The target is an all-beta C-terminal domain of the alpha-amylase/branching enzyme type, from a bdelloid rotifer (Bdelloidea).

Target sequence: MLDWSKATKYSGILQLYRNLIELRRNKQKNTRGLMGQNIRVFHTNDQTKVIAYHRWMEGGPGDDVIVVANFSTQSFDSYTIGFPNSGTWELRFNSDWKGYCEDFTNKGYSTTAHEGECDGLPCQGNVGLGPYSLIILSQ

The binder is a nanobody (VHH) with this starting sequence: QVQLQESGGGLVQAGGSLRLSCAASGSISSFNELGWYRQAPGKQRELVAVIMGDLTNYADSVKGRFTISRDNAKNTVYLQMDSLRPEDTAVYYCNADERSPDLKEYWGQGTQVTVSS

Modelled complex:
């Protein structure tokens, strides 16, 4: 017998996977790096359980992709990581988005990176992260 | 101090269309998320549509009939409502979350949509 409360939650999760597939295929033409062979894990923090990595094909706007994953029960309103370029980094995906489920914590946001070396990258910026969540940013 | 002002509500016959607008007093490119909610008399407010970047989602009851969009140059978010039904009758509210570690949230005053049979 179907559990209708789980059916509603599965509908949100199905939309989440569809959005990821669209980003992986670069449907919006702003995440080309997700189809690329280059990857660098530039941030690992055992205390916060946060990992961040950079994917790219050729680099530059619409290609460089930053993925940040939080493997903990804690949320972060402002978590600093390195970025390869300054300027606005738009939130392209948030697994914690309230559009998928109203009770998600919805901590992710678009950010502005500015010059200042961090994580071995030339720029830095702040990100929001919900518990057990992942965000994808690009220019 | 961002203010949201809805417009475009009114009376429309079933099957008709309306386009709601929500003008912001500041740049909407600074908002993390923009959305439309509605509240019918005696019911709880419910999500209608939300947009975050290029991602959109809709309440099941409006999928295929309603479209959310935004125009950053005009600092305006829209809700195109087609194939309207009497059950769409409600006050419609614009909502925005500020791009900020504090995630400050703003609501408009609402605009009435009435769909007659």
């Amino acid at each position: 017998m179907l559990d209708w409360s789980k059916a509603t939650k599965y509908s949100g999760i199905l939309q989440l996977y569809r959005n990821l597939i669209e980003l992986r295929r670069n449907k919006q033409k702003n995440t080309r790096g997700l189809m690329g062979q280059n990857i660098r894990v530039f941030h690992t923090n055992d205390q916060t359980k946060v990992i961040a990595y950079h994917r790219w094909m050729e680099g530059g706007p619409g290609d460089d992709v930053i993925v940040v994953a939080n493997f903990s029960t804690q949320s972060f309103d402002s978590y600093t990581i390195g970025f390869p370029n300054s300027g606005t980094w738009e939130l392209r995906f948030n697994s914690d988005w309230k559009g998928y489920c109203e009770d998600f914590t919805n901590k992710g946001y678009s950010t502005t990176a500015h010059e200042g070396e961090c994580d071995g990258l030339p720029c830095q910026g702040n990100v929001g992260l919900g518990p057990y969540s992942l965000i994808i940013l690009s220019q | 101090q961002v203010q949201l002002q809805e417009s475009g509500g009114g009376l429309v016959q079933a099957g008709g269309s309306l386009r709601l607008s929500c003008a912001a007093s500041g740049s909407i490119s600074s908002f993390n998320e923009l959305g439309w909610y509605r509240q019918a008399p005696g019911k709880q407010r419910e999500l209608v549509a939300v947009i975050m970047g290029d991602l959109t989602n809709y309440a099941d009851s409006v999928k295929g009939r309603f479209t959310i969009s935004r125009d950053n140059a005009k600092n305006t978010v829209y809700l195109q409502m087609d194939s309207l039904r009497p059950e769409d009758t409600a006050v419609y509210y614009c909502n925005a979350d500020e791009r900020s570690p504090d995630l400050k949230e703003y609501w408009g005053q609402g605009t009435q949509v009435t769909v007659s049979s």

Both chains are numbered sequentially, so nanobody positions do not follow a standard antibody scheme. All structures and binding outcomes here are computed, and none has been measured.

The site consists largely of two target loop segments, W97–G99 and N106–S110, together with nearby strand and helix residues. In the starting model, binder V50, M52, L55 and N57 in CDR2 gather around target W97, while binder E33 in CDR1 and D97 and E105 in CDR3 form salt bridges with target K98. Binder N32, P101 and L103 lie against target Y109. Each mutant is built on, and compared with, the best design so far, called the working design.

## Mutant 1: R99T

R99T may render the binder less potent at binding the target than the starting design. Binder R99, in CDR3, forms a salt bridge with target E90 and rests against target S110. Threonine is short and uncharged, so it cannot replace that ion pair. The mutant cannot be placed on the target with confidence, leaving its contacts unknown, and R99 stays.

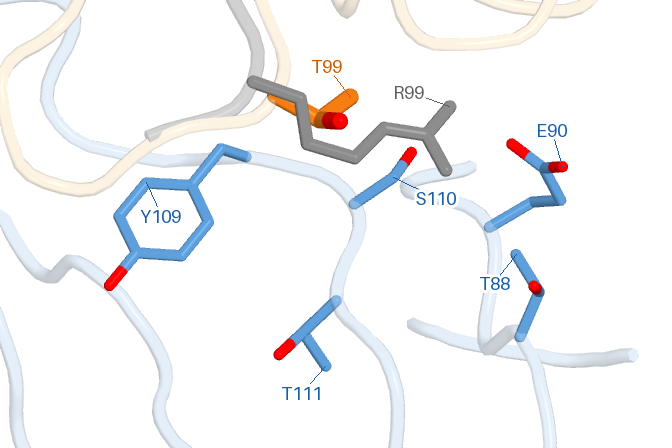
R99T beside target E90, Y109 and S110, with the old side chain in gray, the new one in orange and target residues in blue. These views use one predicted model apiece and draw its polar contacts as dashes; some don't hold up in repeat predictions, and the text doesn't count them.

## Mutant 2: R99Y

The model suggests that R99Y leaves affinity lower than before. Tyrosine offers more reach than threonine and can donate a hydrogen bond, but it has no positive charge for target E90. This mutant also lacks a reliable pose, so the missing charge is only a plausible cause. The mutation is dropped.

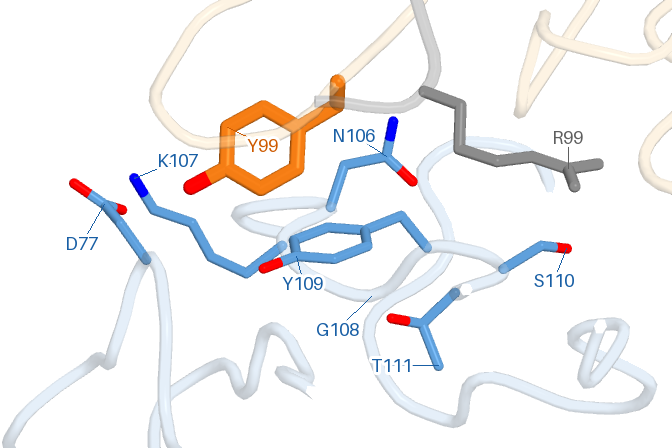
R99Y, laid onto the earlier design's pose, near target D77 and N106–T111.

## Mutant 3: L103R

The L103R mutant shows greatly improved predicted binding. Leucine at this CDR3 position lies against target K107 and Y109. Arginine keeps the Y109 contact and adds hydrogen bonds to the backbone of target N106 and G108. Its guanidinium group is well suited to exposed loop carbonyls, which leucine's side chain cannot engage, and this probably underlies the gain.

Elsewhere, binder Y37 gains a hydrogen bond to target K98 and binder P101 meets target D77, while binder D97 loses its salt bridge to K98. The mutant becomes the working design.

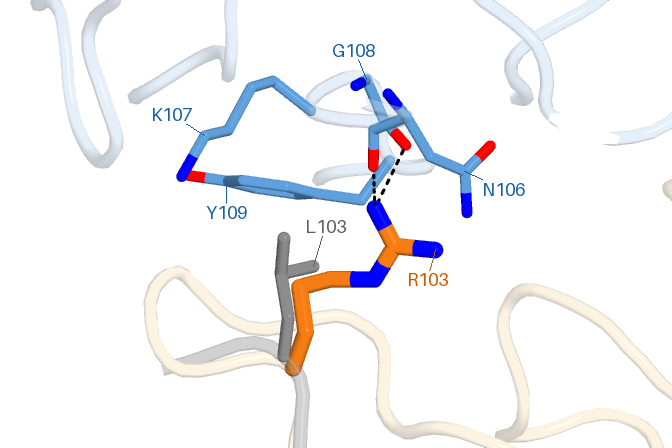
L103R alongside target N106, K107, G108 and Y109.

## Mutant 4: D97E

Swap in D97E and the nanobody is predicted to end up a much weaker binder. Binder D97 now only grazes target N106, and the longer glutamate makes just marginal contact with target K98 and N106. Meanwhile, hydrogen bonds from binder Y37 to target K98 and from binder R103 to target G108 disappear, as does binder P101's contact with target S78. In this setting, the extra length seems to disturb neighbors without securing a partner. D97 is kept.

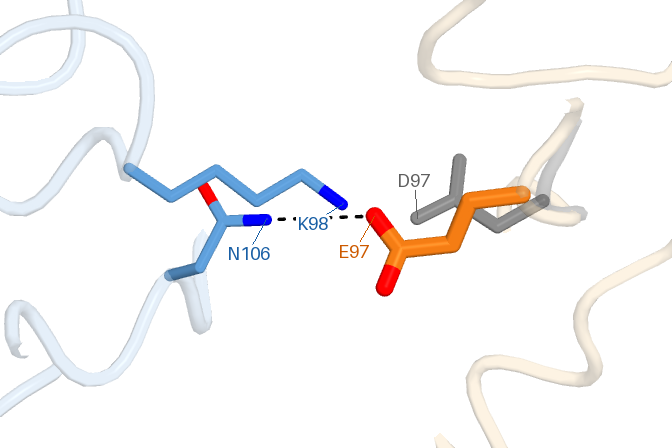
D97E near target K98 and N106.

## Mutant 5: S100I

S100I is computed to be a far worse binder than the working design. Binder S100, in CDR3, only brushes target Y109, and isoleucine holds no lasting contact. Binder Y37 loses its bond to target K98, and binder R103 comes off target Y109.

Binder E33 gains packing on target W97 and binder D54 pairs with target R92, but binder K63 approaches the like-charged target R18. Such scattered changes suggest that the bulkier residue shifts how the nanobody sits. It is not retained.

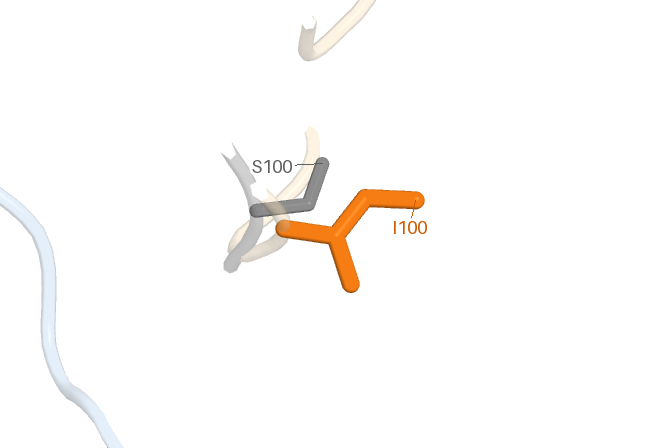
S100I, with no target residue close enough to be drawn.

## Mutant 6: S100L

S100L is flagged for a possible large loss of affinity. Leucine also gives up serine's light touch on target Y109 and finds no stable partner. The salt bridge between binder D54 and target R92 reappears, but binder Y37 loses target K98, and binder P101 leaves target D77 and S78. Leucine lacks isoleucine's beta branch, so size is the likelier shared problem. Serine remains.

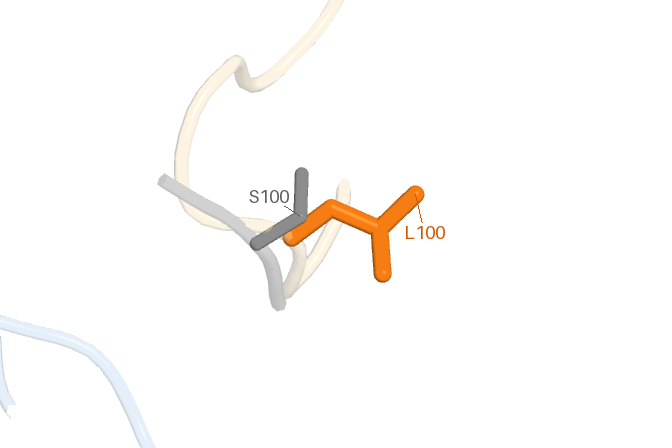
S100L, with no target residue near enough to appear.

## Mutant 7: R99V

R99V may render the binder far less potent than the working design. Valine preserves the packing on target S110 but cannot form arginine's salt bridge with target E90. Binder P101 also loses target D77, while binder M52 picks up target N94. The lost ion pair is the most direct explanation, and the mutation is set aside.

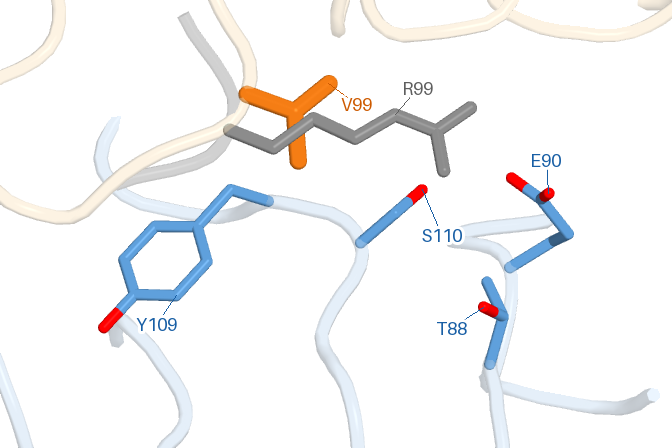
R99V with target T88, E90, Y109 and S110.

## Mutant 8: E105D

The model suggests that E105D lowers affinity. In the working design, binder E105 in CDR3 is only just in contact with target K98, and the shorter aspartate has no persistent contact, although binder R103 gains a hydrogen bond to the target K107 backbone. Drawing a negative charge away from the lysine may be costly, but these small changes do not fully explain the result. E105 stays.

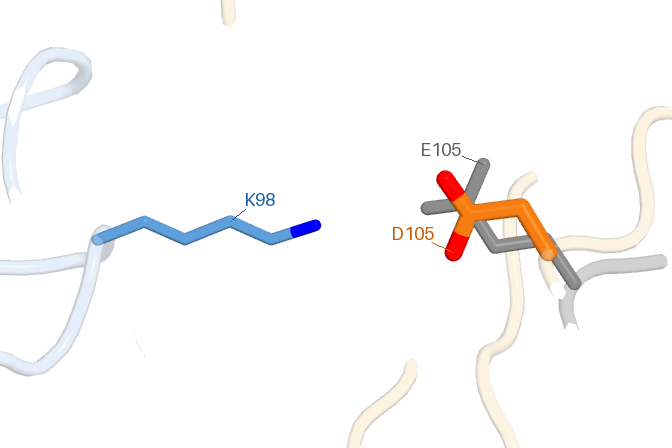
E105D near target K98.

## Mutant 9: S100Y

The S100Y mutant shows sharply reduced predicted binding. Where serine skims target Y109, tyrosine packs against target S78, Y109 and N126 and hydrogen-bonds to S78 and N126. Neighboring binder P101, however, loses its hold on target D77, S78 and Y109. The ring appears to displace the proline, so its new contacts come at the expense of an existing fit. It is not carried forward.

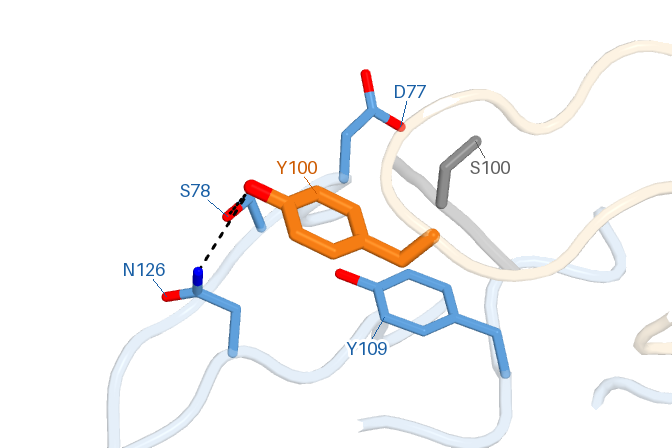
S100Y among target D77, S78, Y109 and N126.

## Mutant 10: R103W

With R103W swapped in, the nanobody is expected to be a much weaker binder. Arginine's hydrogen bonds to the target N106 and G108 backbone and its packing on target Y109 give way to a glancing contact with N106. Binder P101 leaves target D77 and S78, though binder M52 gains target F93. A rigid indole apparently cannot stand in for a flexible hydrogen-bond donor along this loop, and R103 is retained.

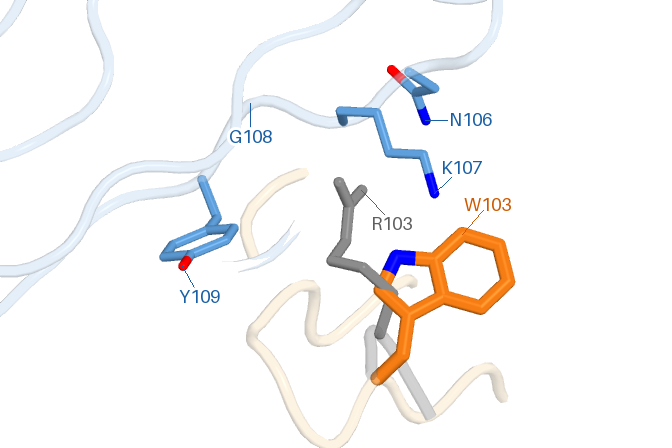
R103W beside target N106, K107, G108 and Y109.

## Mutant 11: E33D

E33D is modelled as a better binder than the working design. Aspartate at this CDR1 position keeps glutamate's hydrogen bonds to target W97 and N106, but packs against target K98 instead of forming a salt bridge. K98 now pairs with binder D97 and hydrogen-bonds to binder N95, and binder M52 gains target F93. The shorter acid may leave room for the lysine to meet other partners. This mutant becomes the working design.

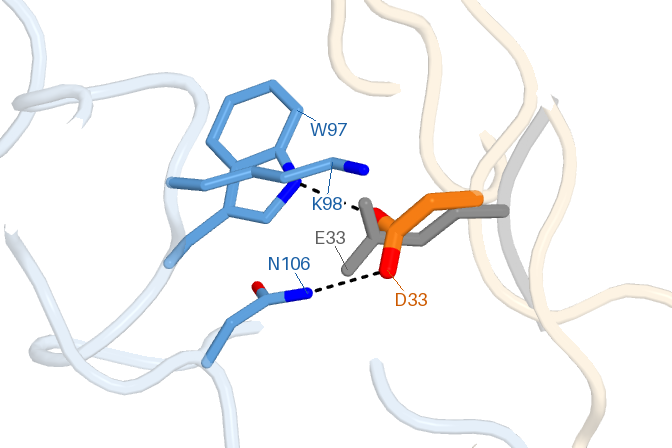
E33D with target W97, K98 and N106.

## Mutant 12: N57G

N57G is flagged for a possible gain in affinity. Binder N57, in CDR2, lies against target Q15, W97 and G99 and hydrogen-bonds to the G99 backbone, whereas glycine scarcely contacts W97 and G99. In the binder framework, L47 now meets target K98 and D60 meets target T8, while the contacts of binder M52 with target F93 and binder N95 with target K98 lapse. Removing the side chain may let the framework settle closer. N57G joins L103R and E33D in the working design.

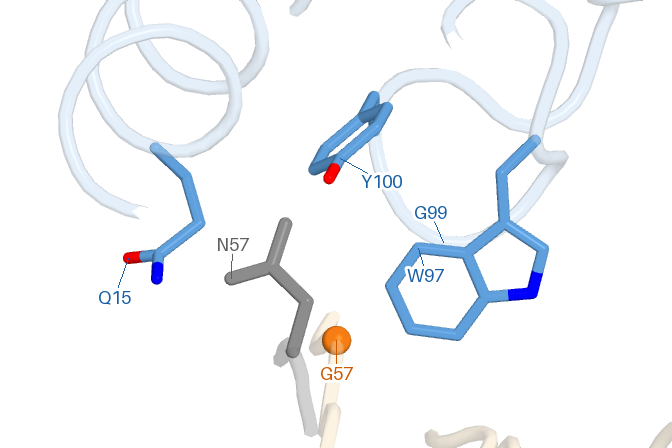
N57G near target Q15, W97, G99 and Y100.

## Mutant 13: S100G

S100G may leave the binder about as potent as the working design. Glycine, like serine, only brushes target Y109, although binder P101 loses its packing on that ring. Set against isoleucine, leucine and tyrosine, the result suggests that small size matters more here than serine's hydroxyl. With no predicted advantage to glycine, S100 stays.

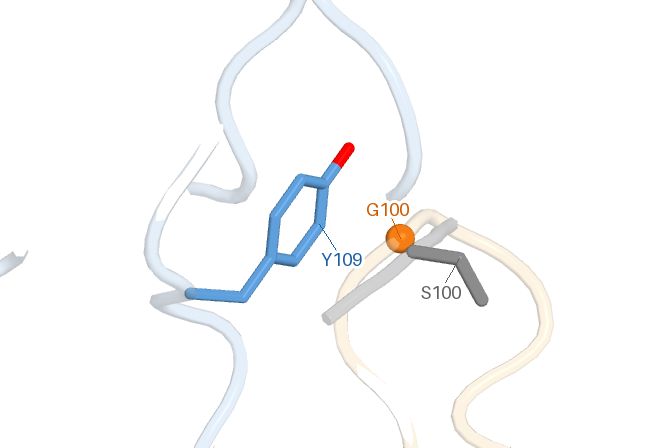
S100G next to target Y109.

## Mutant 14: T56P

The model suggests that T56P leaves affinity about where it was. Both residues at this CDR2 position make minimal contact with target W97, and binder D54 slips off target Q28. The loop seems to accept proline's backbone constraint without benefiting from it. The working design is unchanged.

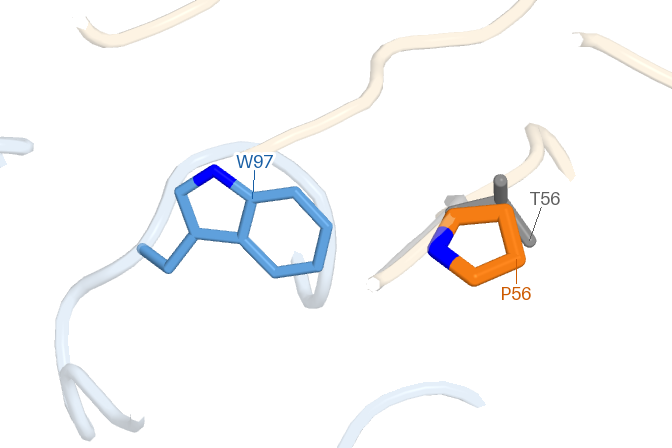
T56P near target W97.

## Mutant 15: D97E

The D97E mutant, now built with E33D and N57G present, shows essentially unchanged predicted binding. Glutamate keeps aspartate's salt bridge to target K98 and adds a hydrogen bond to target N106. Binder D33 loses its own bond to N106, and binder R103 comes off target Y109, so the changes may cancel. The contrast with mutant 4 shows how a mutation's predicted effect can depend on the surrounding sequence. D97 is kept.

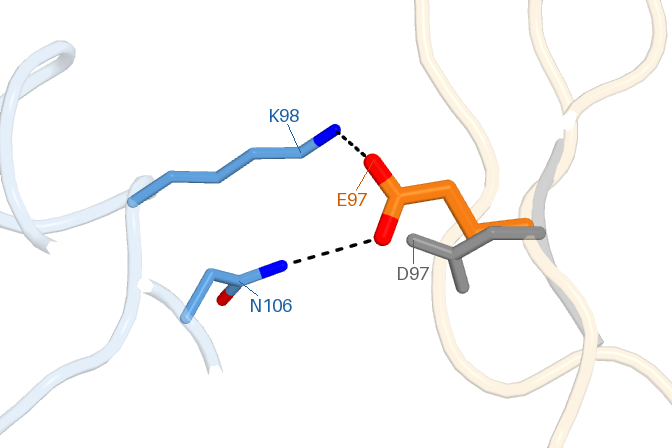
D97E in the updated design, with target K98 and N106.

## Mutant 16: D54S

Swap in D54S and the nanobody is predicted to bind much like the working design. Serine at this CDR2 position rests against target Q28 just as aspartate does. No salt bridge is at stake, which may be why the charge is dispensable. The mutation is not adopted.

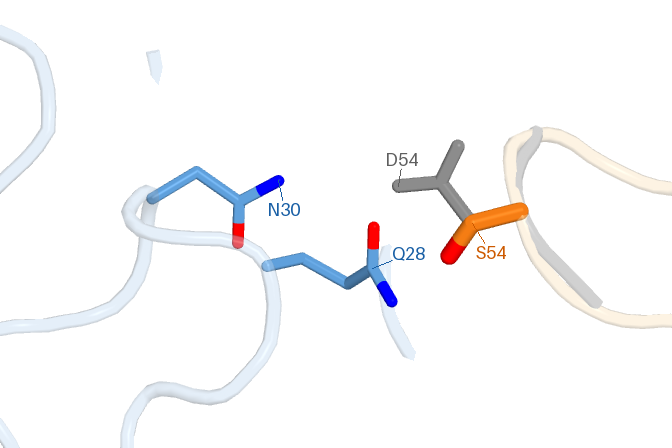
D54S with target Q28 and N30.

## Mutant 17: R99L

R99L is computed to be a far worse binder than the working design. Leucine retains the contact with target S110 but forfeits the salt bridge to target E90, and binder R103 loses its hydrogen bonds to the target K107 and G108 backbone. As with valine, nonpolar packing seems a poor substitute for the charge. R99 stays.

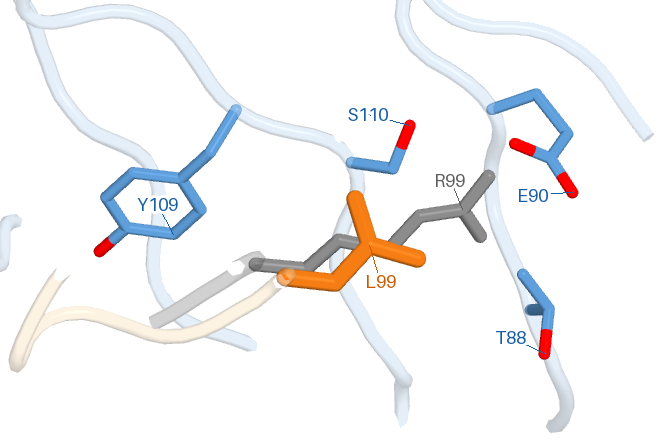
R99L beside target T88, E90, Y109 and S110.

## Final design and target preferences

The best design is mutant 12, which carries E33D, N57G and L103R. It has a confidently modelled interface and is predicted to bind far better than the starting nanobody.

Final sequence: QVQLQESGGGLVQAGGSLRLSCAASGSISSFNDLGWYRQAPGKQRELVAVIMGDLTGYADSVKGRFTISRDNAKNTVYLQMDSLRPEDTAVYYCNADERSPDRKEYWGQGTQVTVSS

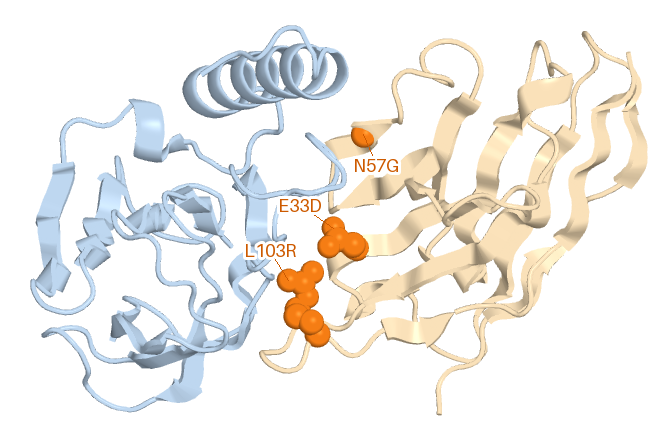
The final complex, with the target in pale blue, the binder in pale orange and side chains that differ from the start as orange spheres.

The predictions favor arginine at binder position 99, opposite target E90, and at 103, where it hydrogen-bonds to the target N106–G108 backbone. Binder N32 also bonds to the backbone of this loop, and binder P101 fits against target D77, S78 and Y109. Around target K98, they favor a polar, acidic setting made of binder D33, Y37, D97 and E105, with the shorter acid at 33 and the longer at 105.

Target W97 is covered by the nonpolar binder residues V50, M52 and L55, although these were not varied. Glycine at binder position 57 is favored over asparagine, apparently allowing framework contact, while 54 and 56 tolerate the mutations tried. The models argue against uncharged replacements at binder position 99, tryptophan at 103 and bulky side chains at 100, even one that makes new contacts of its own.